# Mutating a nanobody against a DUF3800 protein

The starting design was a 116-residue nanobody set against a helical surface of its target, a DUF3800 domain-containing protein from Pseudomonadota. Nothing here was measured: every structure and every effect on binding was predicted.

Target sequence: MHIAIDDTYGPEMGAGSSFVTSNRRTHVAVVFLDEEVQNIRKQTAECLAEIDKETGVKAKEFHFVDIYNRKPPWDKIKDQVNLRIFEFFASIYRRYQWPIFIQTIDDRTLGDHDIGGLVGKIEGLDLSDRADLSLLLLLLKLKNKFKEALVPITLFLDEGREKPGTAFGLEIFHDWPVSFNGCYSSSAAEPLLQIADFIAFCINRSTHLALKRSRSDVDAWFLNLVGEMRINCDDLKLHKLPRNFSIDDFDGLHMQDRAIKGL

Starting nanobody: QLQLVESGGGLVQAGGSMRLSCAASGTIRFYVMGWHRQAPGKQRELVAKIFLISTSYDDSVKGRFTISRDNTKNTVYLQMNSLKVEDTAVYYCAAEGLFDPDKTYWGQGTQVTVSS

A model of the two together, with the target as the first chain:
Amino acid sequence: MHIAIDDTYGPEMGAGSSFVTSNRRTHVAVVFLDEEVQNIRKQTAECLAEIDKETGVKAKEFHFVDIYNRKPPWDKIKDQVNLRIFEFFASIYRRYQWPIFIQTIDDRTLGDHDIGGLVGKIEGLDLSDRADLSLLLLLLKLKNKFKEALVPITLFLDEGREKPGTAFGLEIFHDWPVSFNGCYSSSAAEPLLQIADFIAFCINRSTHLALKRSRSDVDAWFLNLVGEMRINCDDLKLHKLPRNFSIDDFDGLHMQDRAIKGL
Amino acid sequence: QLQLVESGGGLVQAGGSMRLSCAASGTIRFYVMGWHRQAPGKQRELVAKIFLISTSYDDSVKGRFTISRDNTKNTVYLQMNSLKVEDTAVYYCAAEGLFDPDKTYWGQGTQVTVSS
């Protein structure tokens, strides 16, 4: 299997929710079938080439926060065209339904699992850092999920902690029963990381918009787009929001989930 | 330049069915494909559109009309069921550039006439 991992974070943007606390760090993993990888890479690259052909916008990769906010070079396209890029990738996701795994670290997660006092490093990940702990716990979740599958893993992390081509995951997956190959990569060089960026943006932005007191027409359109994707992730509480969804409804879903888990 | 050729129009009784076809001269993958119609003295209106597997319909045709596509044949279809007299129009195939909506290619149109 191929796995692409990207991160999001929300610095303190308190929304009045008891469950969306400060200093949240989230990692998102997208799991691809090996036989699909070359076609997905091809489709992503061809979409970028078509945008250049039709609009003259030259970009090295899809970066969805820049597309959404019309940051250069995306400031040069017509307003509705940046949203059509989201429709393109949402339609691809609806077809493939790639399994999605998430791991968030915030004040609630640290308290509920008694992990806030961890120290030391594993694979160069600092256990006292929420972003690093988020990544570590996501990798352990993936390892546990697929331990019975007996399949080779190829794993990509976006560059930043290390330069592209630097090996990663050899400590964590040292006992993997078949081949494991993990590395840092440039998202410009690996389209699977651009799809992980898309999914991470969709999840993060939808959480923000769900807690927003007043929503624009674009906000409502985006929530509907993500809802129609039916993101294949067991950790998501609601796939599609009702129009009158509130902070109290968000907190109610989390209270129900905690009761089911015996928390 | 993408060329579009419609076929399958004609005369049909109310309550009947008809399928329109639109053959494209090239790949349709990066186009929002659609059917529009123009009744006499009226403006051209969107009937249905398709992008990848996503479809949308005008409210007046929901549940009666189905848009579909065959990428291997570069062809788009409009299946029209439970036809009404008010469906009488010239039907046009359209290919809108996904990333340049001002770049739209049109077919010549095909007449659909629904008789009572």
């Amino acid at each position: 299997m191929h796995i692409a991992i990207d991160d999001t974070y929300g610095p303190e943007m308190g929304a009045g929710s008891s469950f969306v606390t400060s200093n949240r760090r989230t990692h998102v993993a997208v799991v691809f079938l090996d036989e699909e990888v070359q076609n997905i890479r091809k489709q992503t690259a061809e979409c970028l080439a078509e945008i250049d052909k039709e609009t003259g916008v030259k970009a090295k990769e899809f970066h969805f926060v820049d597309i959404y906010n019309r940051k250069p070079p995306w400031d040069k396209i017509k307003d509705q065209v940046n949203l059509r890029i989201f429709e393109f990738f949402a339609s691809i996701y609806r077809r493939y339904q790639w399994p999605i795994f998430i791991q968030t670290i915030d004040d609630r997660t640290l308290g509920d699992h008694d992990i806030g006092g961890l120290v030391g490093k594993i694979e160069g990940l600092d256990l006292s850092d929420r972003a690093d702990l988020s990544l570590l716990l996501l990798l352990l979740k993936l390892k546990n999920k697929f331990k019975e599958a007996l399949v080779p893993i190829t794993l990509f992390l976006d560059e930043g902690r290390e330069k592209p081509g630097t090996a990663f995951g050899l400590e964590i997956f040292h006992d993997w029963p078949v081949s494991f190959n993990g590395c840092y990569s440039s998202s410009a060089a690996e389209p699977l990381l651009q799809i992980a960026d898309f999914i991470a943006f969709c999840i993060n932005r939808s959480t923000h918009l769900a807690l927003k007191r007043s929503r624009s027409d674009v906000d409502a359109w985006f929530l509907n787009l993500v809802g129609e994707m039916r993101i294949n992730c067991d950790d998501l509480k609601l796939h599609k929001l009702p129009r009158n969804f509130s902070i109290d409804d968000f907190d109610g879903l989390h209270m129900q989930d905690r009761a089911i888990k015996g928390l | 330049q993408l060329q579009l050729v419609e076929s399958g129009g004609g005369l049909v009784q109310a309550g009947g069915s008809m399928r329109l076809s639109c053959a494209a001269s090239g790949t349709i993958r990066f186009y929002v494909m659609g059917w529009h119609r123009q009744a006499p003295g009226k403006q051209r209106e969107l009937v249905a559109k398709i992008f990848l597997i996503s479809t949308s319909y005008d409210d007046s045709v929901k549940g009666r009309f189905t848009i579909s596509r065959d990428n291997t044949k570069n062809t788009v279809y409009l299946q029209m069921n439970s036809l009404k007299v008010e469906d009488t129009a010239v039907y046009y195939c359209a290919a809108e550039g996904l990333f340049d909506p001002d770049k739209t290619y049109w077919g010549q149109g095909t007449q659909v006439t629904v008789s009572s």

Residues are numbered sequentially along each chain, not by an antibody scheme.

In the binder's CDR1, R29 formed a salt bridge with target E46, and F30 lay against target E46, C47, E50 and F88. In CDR2, F51, L52 and I53 covered target E87, F88, S91 and R94. CDR3 held target R84 through E96, G97 and L98, rested F99 on a largely hydrophobic patch, and paired D100 and D102 with target K78.

Each mutant was made from, and compared with, the best design so far, called the parent. All mutations were in the binder.

## F30K

Lysine replaced the CDR1 phenylalanine that touched target E46, C47, E50 and F88. The predicted effect on binding, judged against the parent, was a large reduction.

The mutant could not be placed reliably on the target. Nearby glutamates might seem to invite a positive charge, but the ring's contact with their carbon stems and with target F88 probably mattered more.

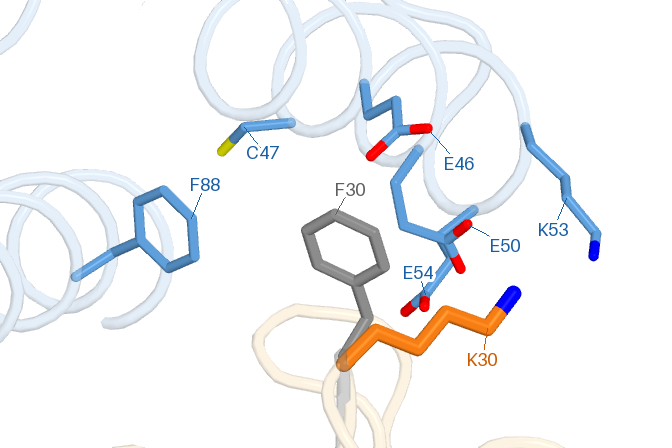
F30K laid onto the parent's pose, with the old side chain gray, the new one orange, and target residues including E46, E50 and F88 blue. Only one of the repeated predictions is pictured each time, with dashes for its possible hydrogen bonds; the text goes by what most predictions agree on, which may be fewer bonds.

## F30I

The same ring, beside target C47 and F88, was exchanged for isoleucine. Versus the parent, this variant was predicted to be a far weaker binder.

No dependable binding geometry emerged. Isoleucine is hydrophobic but shorter and branched, so the site apparently needed phenylalanine's reach or flat shape as well.

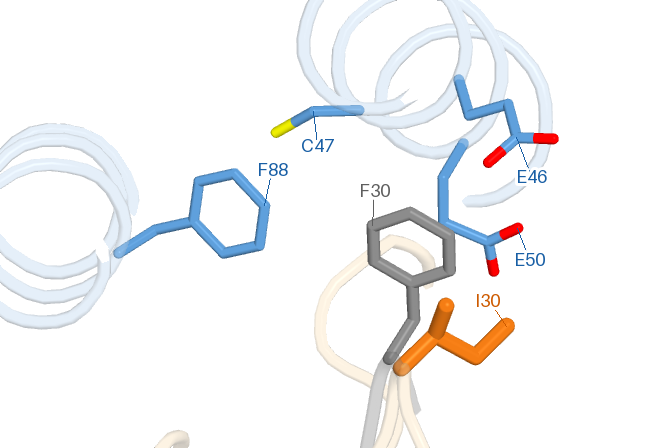
F30I laid onto the parent's pose, beside target E46, C47, E50 and F88.

## F30H

Histidine took the place of F30 against target E46, C47, E50 and F88. With it installed, the nanobody was modelled as a greatly inferior binder.

Its placement was again uncertain. Histidine is flat and aromatic, yet smaller and more polar. Together, these substitutions suggested a need for size, flatness and hydrophobicity at once, and F30 stayed.

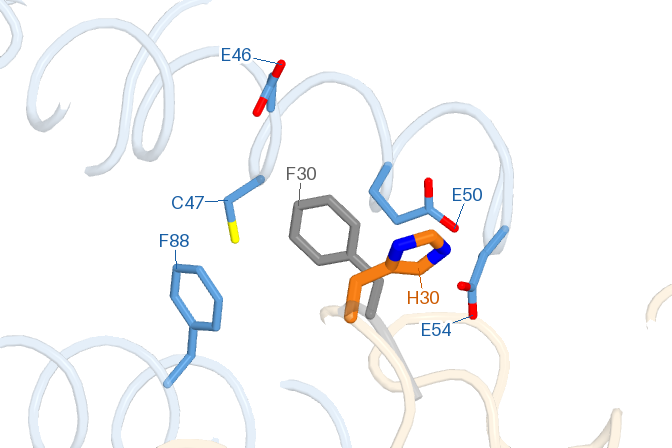
F30H laid onto the parent's pose, near target E46, C47, E50, E54 and F88.

## G97K

Lysine was introduced at G97 in CDR3, whose only contact was a backbone hydrogen bond to target R84. What this did was boost predicted binding, and the mutant became the parent.

K97 kept the backbone bond and reached target E54. The gain plausibly came from adding a positive side chain beside an acidic residue without giving up glycine's contact.

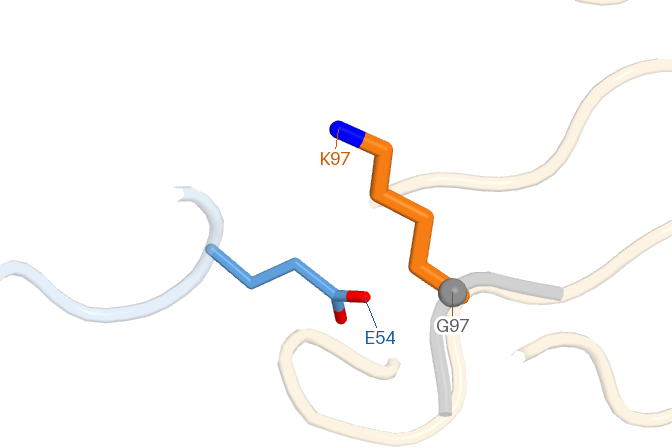
G97K beside target E54.

## F99Y

This mutation added a hydroxyl to CDR3's F99, which contacted target C47, E50, I51, E54, V81 and I85 and bonded to E54 through its backbone. The mutant was expected to bind far less avidly than the parent.

It found no convincing orientation. The hydroxyl may have been crowded, or stripped of water without a good partner, among the target's aliphatic side chains.

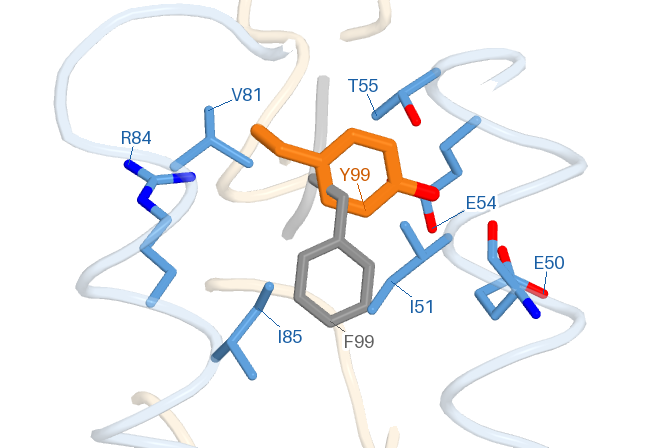
F99Y laid onto the parent's pose, among target residues including I51, V81 and I85.

## E96Y

Tyrosine replaced the CDR3 glutamate that formed a salt bridge with target R84. The computed effect was a large loss of binding relative to the parent.

The complex was too uncertain to show new contacts. A bulky, neutral side chain cannot reproduce the charge pairing, which probably helped to position the loop.

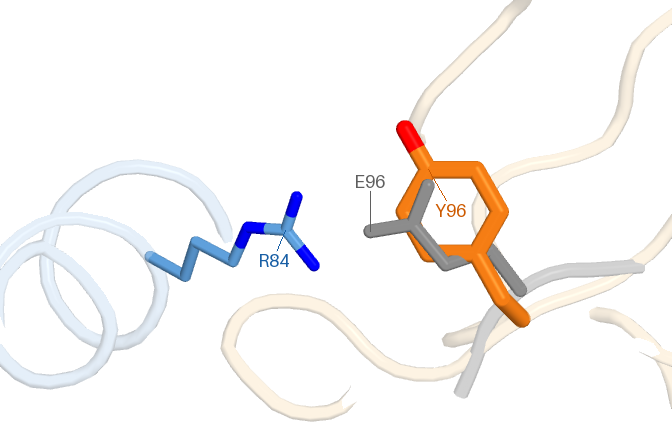
E96Y laid onto the parent's pose, next to target R84.

## F51L

In CDR2, F51 leaned on target E87 and was changed to leucine. Versus the parent, the variant was predicted to be much the stronger binder, making G97K+F51L the new parent.

L51 still touched target E87, and the backbones of binder residues 51, 53 and 54 now hydrogen-bonded to target S91. Binder I53 also reached target R95, although D100 lost a backbone bond to target E54. The smaller side chain seemingly let CDR2 settle more closely against the helix.

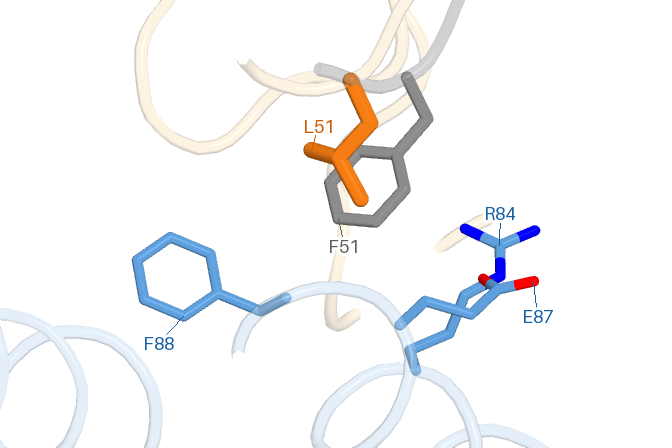
F51L with target R84, E87 and F88.

## R29Q+I53L+L98R

This mutant altered every CDR. R29 had engaged target Q43 and E46, I53 had contacted target S91, R94 and R95, and L98 had lain against target R84 and F88. With these mutations installed, the nanobody was predicted to be far inferior to its parent.

Q29 touched target F88 but lacked the salt bridge to E46. L53 met target A90, S91 and R94, and R98 paired with target E87. Meanwhile, CDR2 lost its hydrogen bonds to target S91, and binder K49 approached the similarly charged target R84. The new salt bridge apparently could not offset these costs, though no single mutation could be blamed.

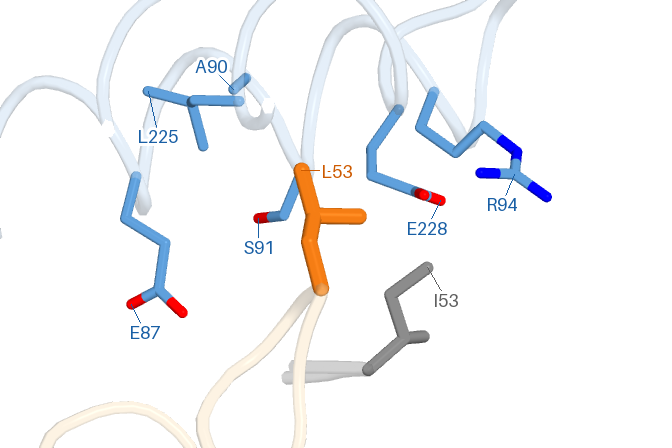
I53L, with the parent laid onto the new pose, near target residues including A90, S91 and R94.

## L52M+E96F+F99Y

Before these mutations, L52 touched target F88, S91 and I92, E96 paired with target R84, and F99 occupied the patch around target I51 and I85. Together they sharply reduced predicted binding.

No trustworthy arrangement was found. F99Y and another loss of the E96 charge had each fared badly in the previous parent, so both were suspects. The contribution of L52M remained unknown.

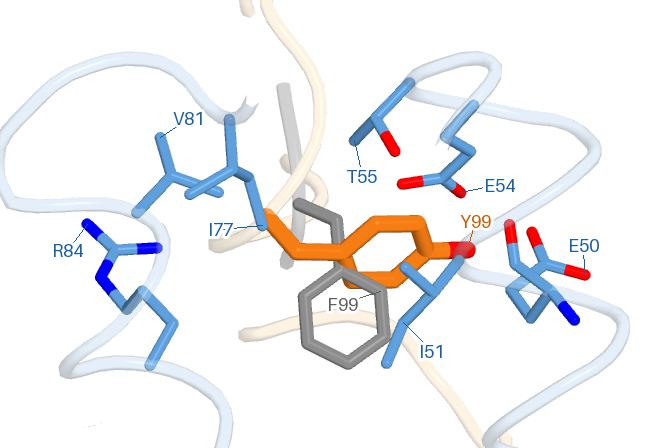
F99Y laid onto the parent's pose, with target residues including I51, I77 and V81.

## L52P+S54T+D100N

Here L52, against target F88, S91 and I92, became proline. S54, hydrogen-bonded to target S91, became threonine, and D100, which only grazed target E54, became asparagine. The mutant was expected to bind more avidly than the parent, and all three mutations were carried forward.

CDR2 shifted its hydrogen bonding from target S91 to E87, using T54 and the backbone of I53. P52 lay against target E87 and F88, T54 reached target L225, and N100 hydrogen-bonded to target E54. Less favorably, binder K49 came near target R84.

Proline may have stiffened the loop, threonine offered an extra methyl group, and asparagine removed a negative charge beside a glutamate. Their individual contributions could not be separated.

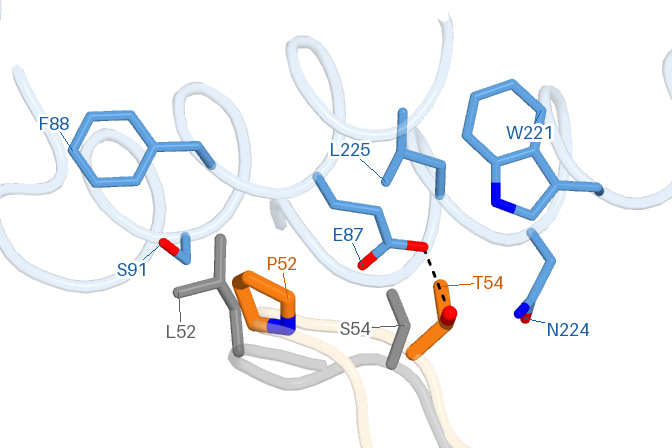
L52P and S54T, with the parent laid onto the new pose, near target residues including E87, F88, S91 and L225.

## I53N

Asparagine replaced I53, which by now nestled among target E87, A90, S91, R94, L225, E228 and M229. The predicted effect, judged against the parent, was a reduction in binding.

N53 kept the backbone bond to target E87 and added one to R94, but no longer packed against target R94, E228 or M229. Binder T54 also lost contact with target L225. Nonpolar packing seemed to be worth more here than an extra hydrogen bond.

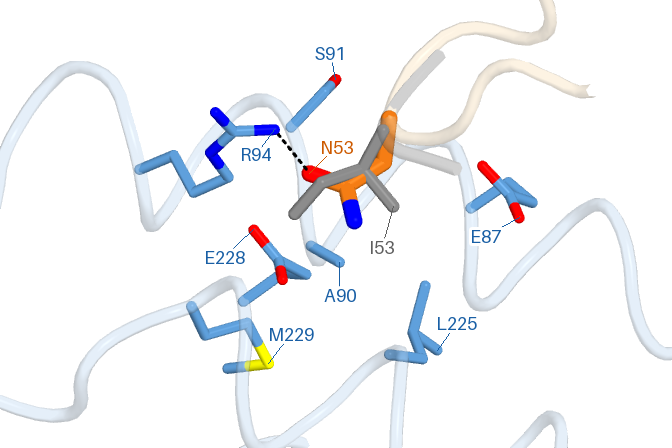
I53N among target residues including E87, R94, L225 and M229.

## L51H+I53Y+E96D

These mutations changed L51 beside target E87, I53 in the site around target A90 and L225, and E96 opposite target R84. Versus the parent, the variant was computed to be a far weaker binder.

Its position was unresolved, so contacts could not explain the result. Histidine's polarity, tyrosine's bulk and aspartate's shorter reach were all possible causes.

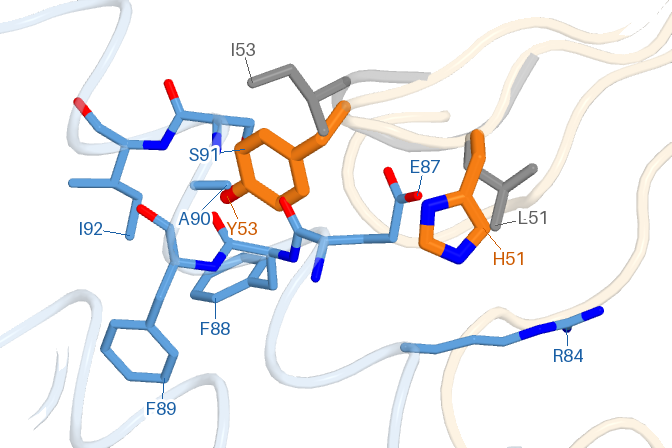
I53Y and L51H laid onto the parent's pose, near target residues including E87, F88, A90 and S91.

## F30G+T54S+L98F

In the parent, F30 covered target E46, C47, E50 and F88, T54 engaged target E87 and L225, and L98 held target R84. With the three replacements installed, the nanobody was modelled as a much poorer binder.

G30 made no lasting contact, S54 only brushed target E87, and binder R29 lost its salt bridge to target E46. F98 preserved leucine's contacts, and binder D102 gained a salt bridge with target K78. The two smaller residues were therefore the likelier causes, although neither was tested alone.

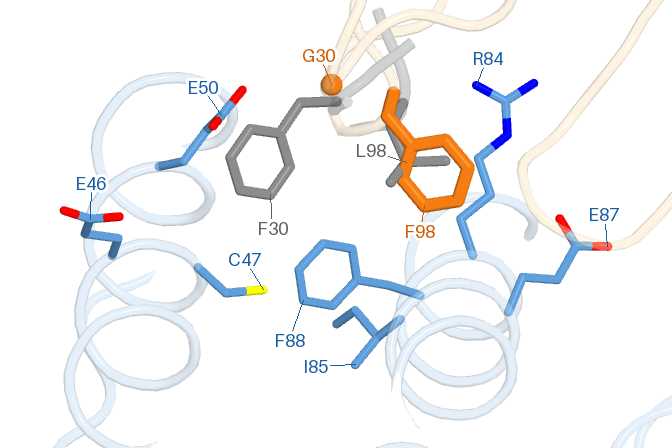
L98F and F30G with target residues including E46, E50, R84 and F88.

## F30H

Histidine was placed at position 30 of the current parent, where phenylalanine still touched target E46, C47, E50 and F88. What it did was greatly reduce predicted binding.

H30 left that site and merely skimmed target R94. Binder R29 lost its hold on target E46 and F88, and P52 also parted from F88. The gains in the other loops had apparently not made F30 dispensable.

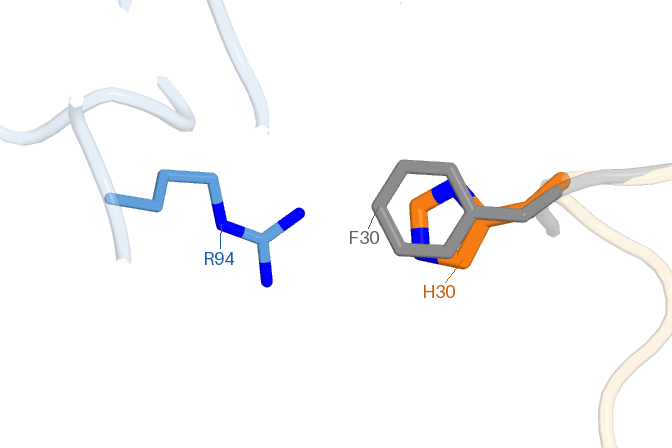
F30H, with the parent laid onto the new pose, near target R94.

## The best design

The best design carried F51L+L52P+S54T+G97K+D100N. It was predicted to bind far better than the start, with a confidently modelled interface.

Final nanobody: QLQLVESGGGLVQAGGSMRLSCAASGTIRFYVMGWHRQAPGKQRELVAKILPITTSYDDSVKGRFTISRDNTKNTVYLQMNSLKVEDTAVYYCAAEKLFNPDKTYWGQGTQVTVSS

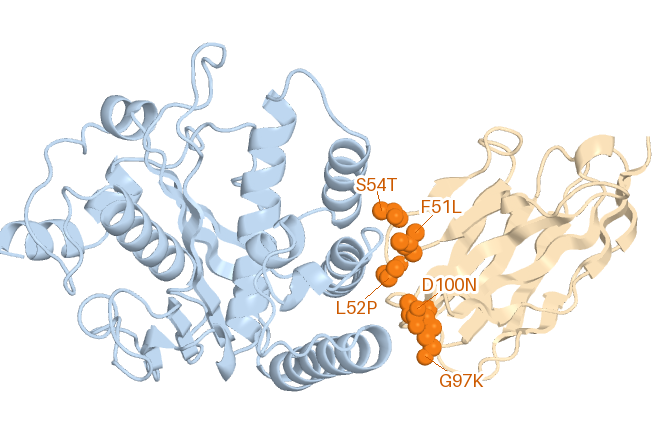
The final complex, with the target pale blue, the binder pale orange and the mutated side chains as orange spheres.

## What this target wants from a binder

The predictions favored phenylalanine at binder positions 30 and 99, the first against target C47 and F88 and the second against target I51, V81 and I85. They also favored holding target R84 with a glutamate at 96 and the backbone of 98.

Target E54 suited positive or neutral polar partners. In the final model it formed salt bridges with binder K97 and K103 and a hydrogen bond with N100.

In CDR2, the predictions preferred leucine over phenylalanine at 51, and a hydrophobic isoleucine at 53, facing target A90, L225 and M229. Proline at 52 and threonine at 54, both against target E87, were favored as a set with N100.

The changes to avoid, by these predictions, were replacing F30, adding a hydroxyl to F99, swapping E96 for an aromatic residue and putting a polar asparagine at 53. A new hydrogen bond or salt bridge was no assurance of better predicted binding when existing contacts were lost.